# Reading a nanobody interface on an AhpC/TSA family protein

An asparagine projects from a helix of the target, an AhpC/TSA family protein from Hydrotalea, into a cluster of polar side chains on the nanobody. Beside this helix, the target's loops and a short strand meet the nanobody's third complementarity-determining region (CDR3). Every structure and outcome described here is computed rather than measured.

Target sequence: MKHFFKIGIYFFVSLFVSFSLQAQPPSPAKKIPEFQFYQFNGKPFGRSQLAKDKLLFIVFFDVTCDHCQHAFQQINAHYAAFKNVGMYLVSLDSEAAMANFLTRFAPNLIGKPNVTLLRDVNNEFIQRFTPRKYPSMFLYNARQQLLLYYDEPEKFPNFLRVIPPVQKSK

Starting nanobody: QLQLVESGGGLVQAGGSLRLSCTASGSGYNMGWFRQGPGKEREFVAYIEYYSGRTYYADSVKGRFTISRDNAKNTLYLQMNSLKSEDTAVYYCAAIYFEGSILGGVWGKGTRVTVSS

The predicted pose of the binder on its target:
């Protein structure tokens, strides 16, 4: 009597439902996170140095991006509405490249004390603010809570509807 | 402090040429030309980077205007050819720099260019 052992290989099909987990679109930061960007004199700039008691307009941009150029042309044309807004323009680009870009596309921002340019030396912006793409435009209230986010230049006029009119002084 | 003095403006017929100059009291700046036409906002014309020497132009002047500089004389130039009536403006020289994180500018008093038909 010869016993043949049938080796049955039980494949445990673990139903690895390989969900193609489409990465959800990044959710723009609902509150301004801690961050450390840099001024062009090498000094650090963090969240505690943001303007107090003002709306805060934060823009993440790249000097080679055509959509960023269009967004800054909109900002330039409407700078008067932002006179009482703290504006923070953040880029990975060099000092020279940012000066070039603003001079060409947003010259109305030159010499404006409410406009601060910052370099993201350590690549913190994407990780902390979770923007969707260039350009990323964030409007925060005085309590640093997100009011509006847009990354399409044609949506820029929507910021103007939320910013209070600049009052004339007597 | 840095001072900028423009010269070379004047009256010229359409199709003509002018050369603007801007003498700076210091060196090491990126520099540009801007203009303000009647009833208009000041607009970008041309820009030159100090270290690289790269130049940039507004689309409206590209191919007709040339920015250049003489570093030995601290002088910026704008050669304007094939002038059109829409080029009529006060032309301003500017030095562009950062103070910490604020993009600053020093402006000259301007020189008037009038292009007649």
């Amino acid at each position: 009597m010869k016993h043949f052992f049938k080796i049955g290989i039980y494949f445990f099909v673990s139903l690895f439902v390989s969900f193609s987990l489409q990465a959800q679109p990044p959710s723009p930061a609902k509150k301004i996170p801690e961050f450390q960007f840099y001024q062009f004199n090498g000094k650090p700039f963090g969240r505690s140095q943001l303007a107090k008691d003002k709306l805060l307009f934060i823009v993440f941009f790249d000097v080679t991006c055509d959509h960023c150029q269009h967004a800054f042309q909109q900002i330039n044309a409407h700078y008067a509405a932002f006179k009482n807004v703290g504006m923070y323009l953040v880029s990975l680009d060099s000092e020279a490249a940012m000066a070039n870009f603003l001079t060409r596309f947003a010259p109305n921002l030159i010499g404006k004390p409410n406009v601060t340019l910052l370099r993201d030396v350590n690549n913190e912006f994407i990780q902390r603010f979770t923007p969707r793409k260039y350009p990323s435009m964030f409007l925060y209230n005085a309590r640093q809570q997100l009011l509006l986010y847009y990354d399409e230049p044609e949506k820029f006029p929507n910021f103007l509807r939320v910013i209070p009119p600049v009052q004339k002084s007597k | 402090q840095l001072q900028l003095v423009e010269s070379g403006g004047g009256l010229v017929q359409a199709g003509g040429s002018l050369r603007l100059s801007c003498t700076a009291s210091g060196s090491g700046y990126n520099m540009g030309w801007f203009r303000q036409g009647p009833g208009k906002e000041r607009e970008f014309v041309a820009y030159i980077e100090y270290y690289s020497g790269r130049t940039y132009y507004a689309d409206s002047v590209k191919g007709r205007f040339t920015i250049s500089r003489d570093n030995a004389k601290n002088t910026l130039y704008l050669q304007m050819n094939s002038l059109k009536s829409e080029d009529t403006a006060v032309y301003y020289c500017a030095a562009i720099y950062f103070e910490g994180s604020i993009l600053g500018g020093v402006w000259g008093k301007g020189t008037r260019v009038t292009v007649s038909s």

Residues are numbered sequentially along each chain, not by an antibody scheme. The asparagine is target Asn100, which hydrogen-bonds with binder Glu49 and Tyr56. Binder Phe34, Phe44 and Tyr47 gather around target Thr103, while binder Ile96, Phe98 and Leu103 cover mostly hydrophobic surface nearby. Each mutant is built on, and compared with, the reference: the best design so far, initially the starting nanobody.

## The CDR3 tip and the helix asparagine

The first mutant changes binder Gly100 to Met and Ser101 to Tyr, and it comes out far behind in the prediction. In the reference, these positions form main-chain hydrogen bonds with target Phe40 and Leu117, respectively. The serine also rests against target Gln39 and Leu117, and its side chain hydrogen-bonds to the Leu117 backbone. The mutant cannot be placed reliably on the target. Backbone pairing requires a close approach, which bulky side chains may prevent, but neither substitution can be blamed individually.

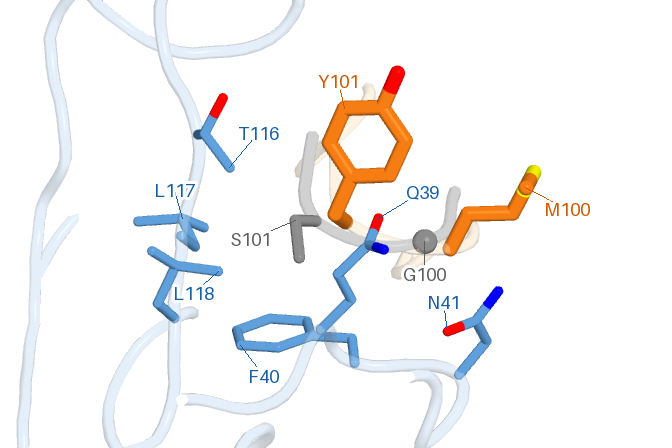
Binder Gly100 to Met and Ser101 to Tyr near target Gln39, Phe40 and Leu117, with old side chains in gray, new ones in orange and target residues in blue. Dashes in these pictures mark polar contacts in a single prediction; the text follows the consensus of the predictions, so the two can differ.

With binder Gly100 to Tyr and Ser101 to Arg, predicted binding is again much weaker. No dependable model of the complex emerges, so there are no new contacts to inspect. The chemistry differs from that of the previous pair, which suggests that added size beside target Phe40 and Leu117 is the shared problem.

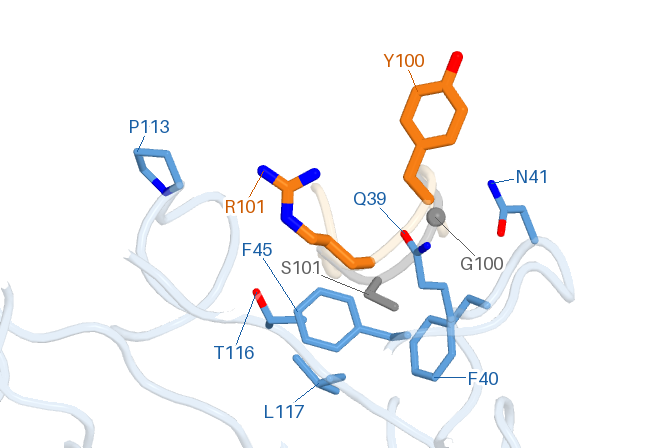
Binder Gly100 to Tyr and Ser101 to Arg, with target Gln39, Phe40, Thr116 and Leu117.

Binder Gly100 to Lys, on its own, is predicted to destabilize the complex severely. Even with the serine retained, the nanobody finds no convincing position. Glycine fits tight spaces and adopts backbone angles that other residues disfavor, and either property could underlie its pairing with target Phe40.

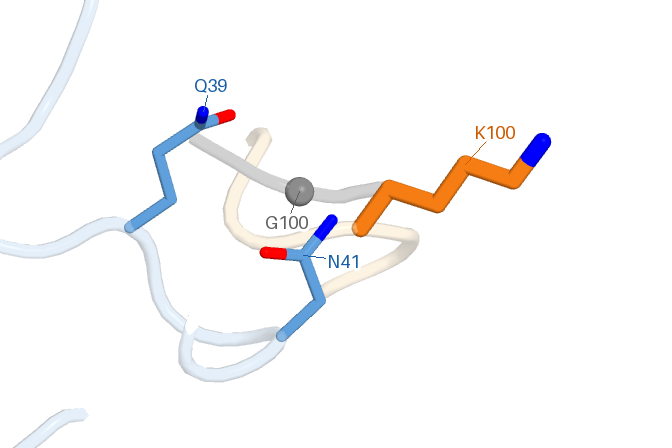
Binder Gly100 to Lys, laid onto the reference pose beside target Gln39 and Asn41.

The next mutant combines binder Glu49 to Thr with Gly105 to Ala, and its predicted affinity is far lower. In the reference, the glutamate hydrogen-bonds with target Asn100 and the glycine only grazes target Ile110, but the mutant's placement is uncertain. Threonine may be too short to reach the asparagine, although the alanine could also contribute.

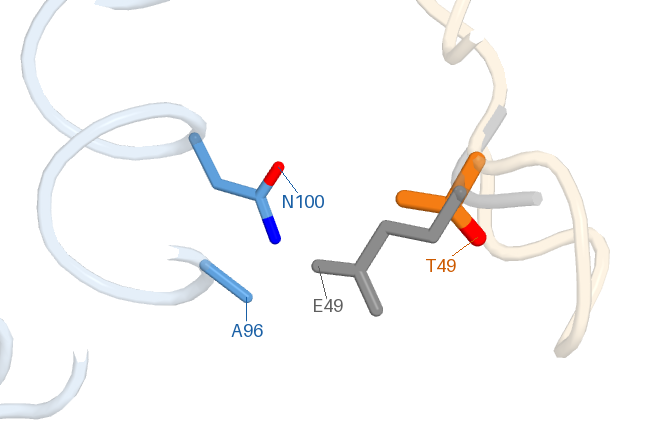
Binder Glu49 to Thr, with target Ala96 and Asn100.

Changing binder Gly100 to Arg and Ser101 to Asn is predicted to be very harmful. The reference's pairing with target Phe40 and Leu117 gives way to an unresolved arrangement. Asparagine is polar like serine, but the lysine mutant suggests that losing the glycine could be enough to explain this result.

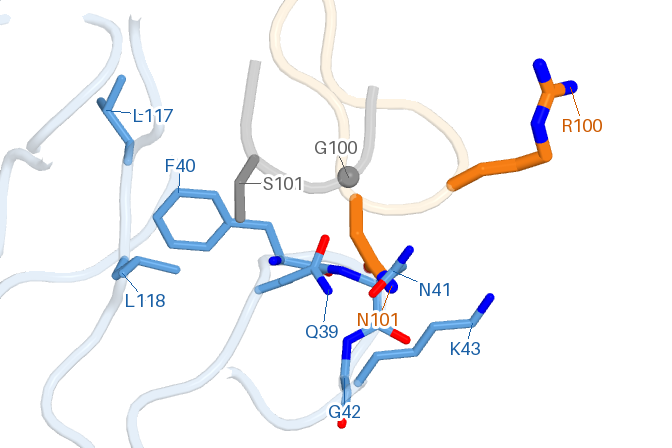
Binder Gly100 to Arg and Ser101 to Asn, laid onto the reference pose near target Gln39, Phe40, Asn41 and Leu117.

Binder Ser101 to Thr, a single substitution, comes out behind in the prediction. Threonine keeps the main-chain bond to target Leu117 and the contact with Gln39, and it now leans on target Thr116. However, it neither nestles against Leu117 nor makes the side-chain hydrogen bond. Branching close to the backbone may fit this spot poorly. The starting design remains the reference.

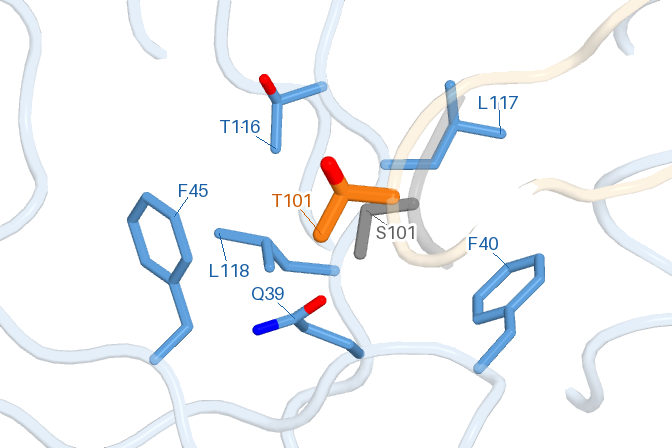
Binder Ser101 to Thr among target Gln39, Thr116 and Leu117.

## The hydrophobic patch and its borders

When binder Phe98 changes to Trp, predicted binding is much weaker. The phenylalanine sits among target Phe40, Glu95, Ala99 and Leu117, where loop, helix and strand converge. The tryptophan mutant has no reliable bound structure, plausibly because the larger ring system exceeds the available space.

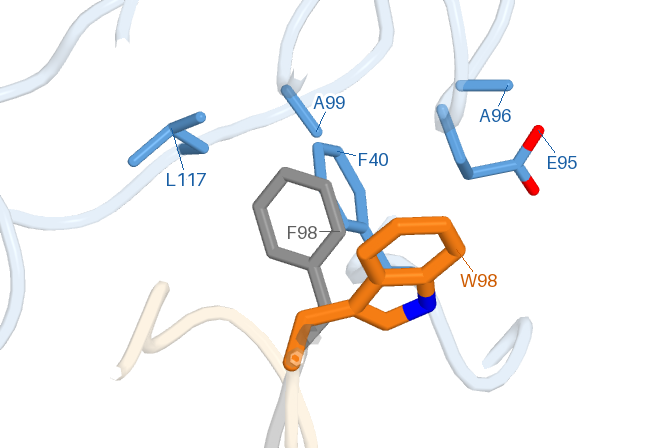
Binder Phe98 to Trp, with target Phe40, Glu95, Ala99 and Leu117.

Binder Ile102 to Leu together with Gly105 to Ala lowers predicted affinity. The isoleucine only brushes target Lys112, Pro113 and Val115, whereas leucine settles against target Gly111. Alanine, like glycine, makes marginal contact with target Ile110. Elsewhere, binder Tyr56 loses its hydrogen bond to target Asn100, and binder Phe98 loses its contact with target Leu117. These losses suggest a shift in how the nanobody sits, which either substitution might cause.

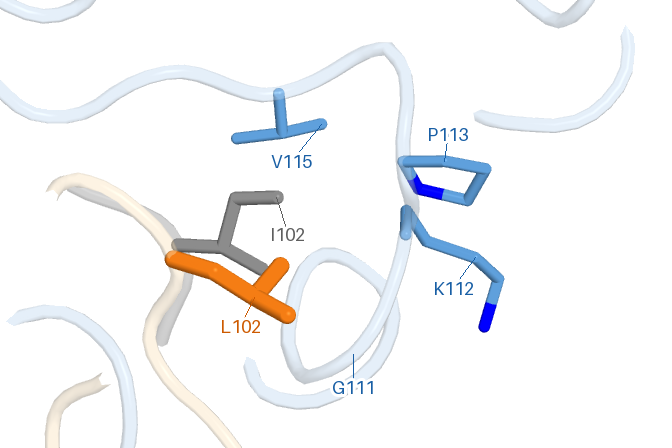
Binder Ile102 to Leu beside target Gly111, Lys112, Pro113 and Val115.

The pairing of binder Ile96 to Thr with Phe98 to Leu is predicted to be harmless, finishing about level with the reference. Isoleucine lies against target Ile110, while threonine only skims that residue and target Thr103. Leucine retains the contacts with target Phe40, Glu95 and Ala99, though not Leu117. Binder Phe44 also loses contact with target Thr103, and binder Tyr56 loses its bond to target Asn100. An aromatic ring at binder position 98 therefore seems dispensable here, and the lost Tyr56 bond probably does not by itself explain the previous mutant. Neither substitution is carried forward.

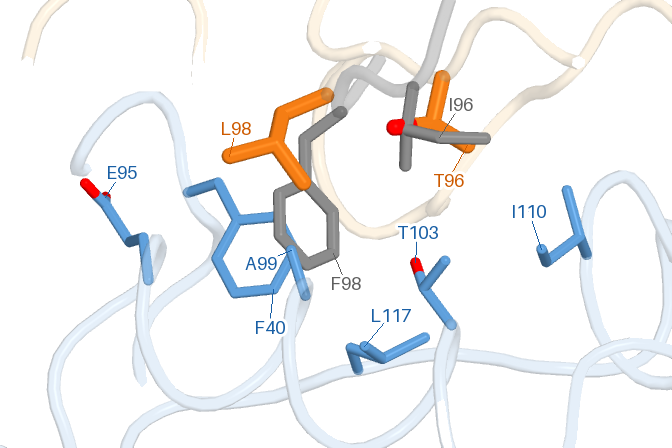
Binder Ile96 to Thr and Phe98 to Leu, with target Phe40, Ala99, Thr103, Ile110 and Leu117.

A mutant carrying binder Tyr56 to Ile and Ile102 to Met falls far behind in the prediction. Its binding geometry cannot be established. In the reference, the tyrosine lies against target Asn100 and Arg104 as well as supplying its hydrogen bond, while binder Ile102 is peripheral. Losing the ring's broad surface is a reasonable explanation, but the methionine's effect cannot be separated from it.

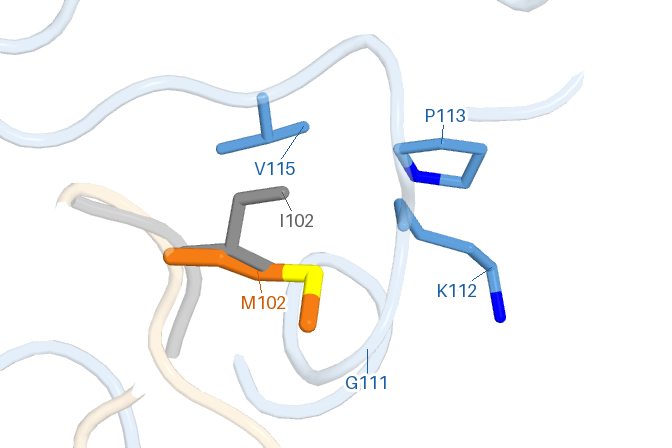
Binder Ile102 to Met near target Lys112, Pro113 and Val115.

## The Ile110 loop and the neighboring strand

Binder Gly104 to Asp is predicted to stabilize the complex greatly, and this mutant becomes the reference. The contacts do not explain the gain, since both residues only graze target Ile110 and Gly111. One possibility is that replacing a flexible glycine helps CDR3 hold its bound shape.

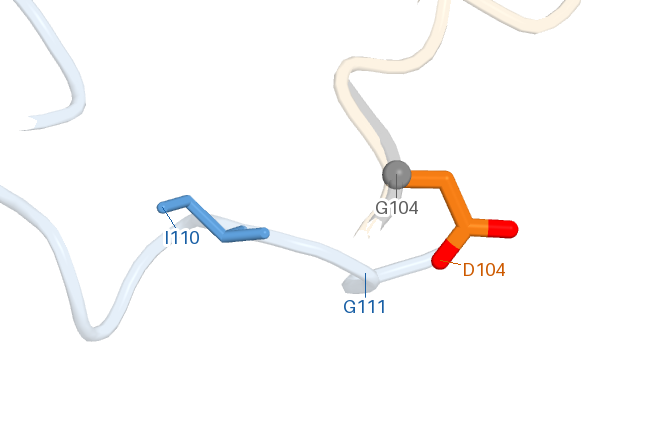
Binder Gly104 to Asp beside target Ile110 and Gly111.

Adding binder Tyr97 to Phe and Ser101 to Ala makes predicted binding stronger, so both join Asp104 in the reference. Neither aromatic residue has a consistent contact with the target. Alanine preserves the contact with target Gln39 and the main-chain bond to target Leu117, which are all that serine provides once Asp104 is present. The serine hydroxyl thus appears unnecessary, but the unchanged contacts leave the gain unexplained, and it could come from either substitution.

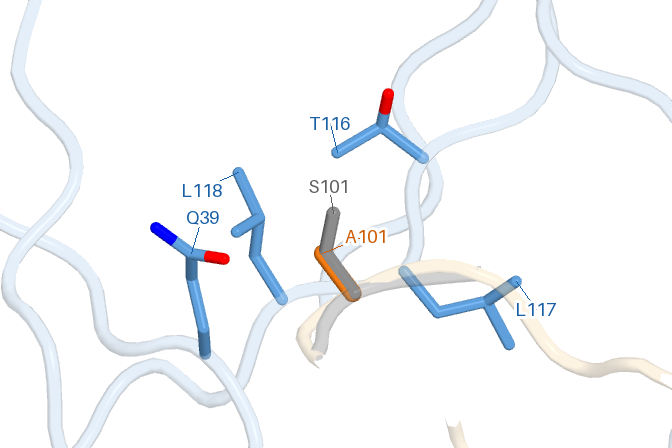
Binder Ser101 to Ala, with target Gln39, Thr116, Leu117 and Leu118.

Binder Gly105 to Leu comes out behind this new reference in the prediction. Leucine presses against target Ile110, which glycine scarcely reaches, while binder Ile96 moves from target Ile110 to Thr103. The leucine seems to displace an existing partner, illustrating how a new contact can carry a cost elsewhere.

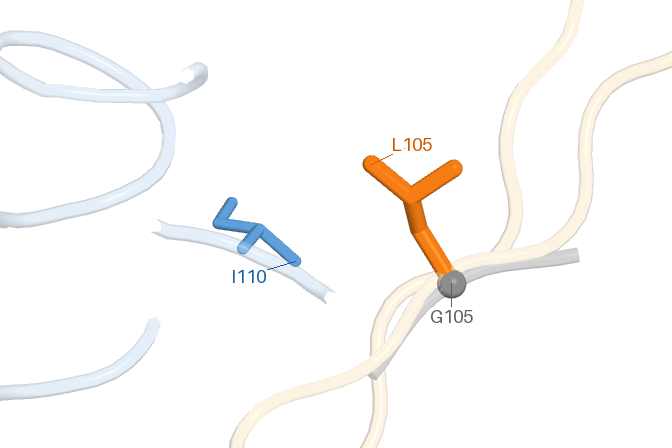
Binder Gly105 to Leu next to target Ile110.

For binder Asp104 to Tyr, predicted affinity is essentially unchanged, and aspartate stays in the reference. Tyrosine has the same faint contact with target Ile110 and Gly111, although binder Leu103 no longer rests on Ile110. That such different side chains perform alike argues against a need for negative charge and fits the idea that replacing glycine is what matters.

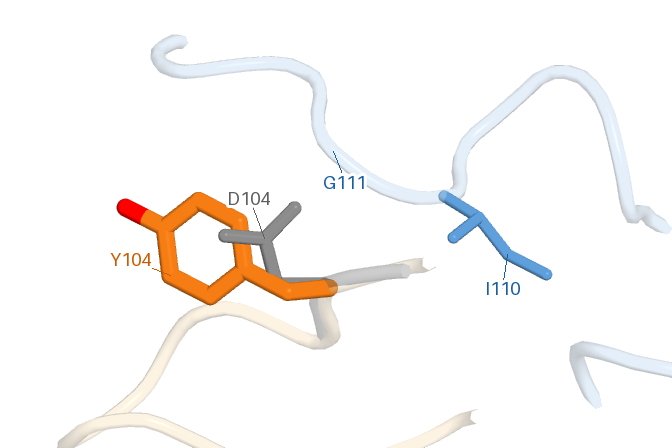
Binder Asp104 to Tyr, with target Ile110 and Gly111.

Together, binder Glu49 to Ile and Leu103 to Tyr are predicted to be highly harmful. In the reference, the leucine fits among target Ala99, Leu102 and Ile110, and its backbone hydrogen-bonds with that of target Gly111. The mutant yields no trustworthy arrangement. Tyrosine may crowd this hydrophobic spot, and isoleucine's side chain cannot replace the glutamate's bond to target Asn100, so either or both could be responsible.

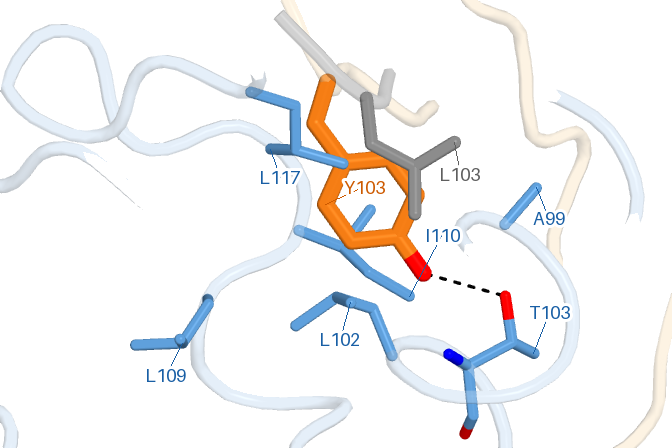
Binder Leu103 to Tyr among target Ala99, Leu102, Thr103 and Ile110.

## The interface as a whole

The best design of the series carries binder Tyr97 to Phe, Ser101 to Ala and Gly104 to Asp. It comes out far ahead of the start in the prediction, and its interface is modelled with confidence.

Final nanobody: QLQLVESGGGLVQAGGSLRLSCTASGSGYNMGWFRQGPGKEREFVAYIEYYSGRTYYADSVKGRFTISRDNAKNTLYLQMNSLKSEDTAVYYCAAIFFEGAILDGVWGKGTRVTVSS

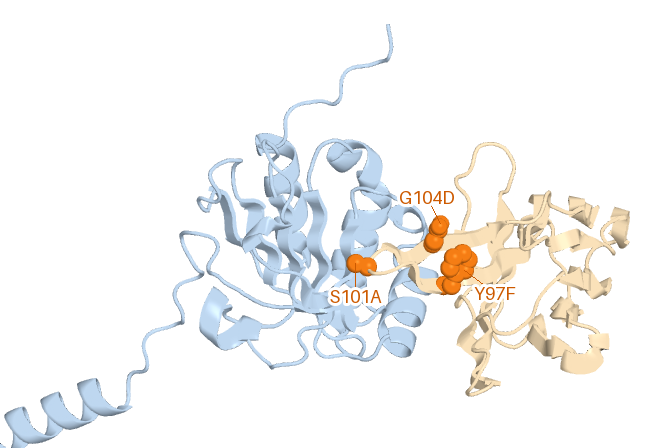
The final complex, with the target in pale blue, the binder in pale orange and side chains that differ from the start as orange spheres.

Against this target, the predictions favor a compact CDR3 tip, with glycine at binder position 100 and a small residue such as alanine at 101, pairing through their backbones with target Phe40 and Leu117. They favor moderately sized hydrophobic residues around target Ala99: Leu at binder position 103 and Phe at 98, where Leu is also tolerated alongside Thr96. Along the helix, the favored design keeps binder Glu49 and Tyr56 at target Asn100, although these are changed only in combination with other substitutions. It also keeps the untested aromatic contacts of binder Phe34, Phe44 and Tyr47.

Beside target Ile110, the predictions prefer a side chain at binder position 104, with Asp and Tyr serving about equally, but glycine at 105. They disfavor large residues at binder position 100, threonine at 101, tryptophan at 98 and leucine at 105.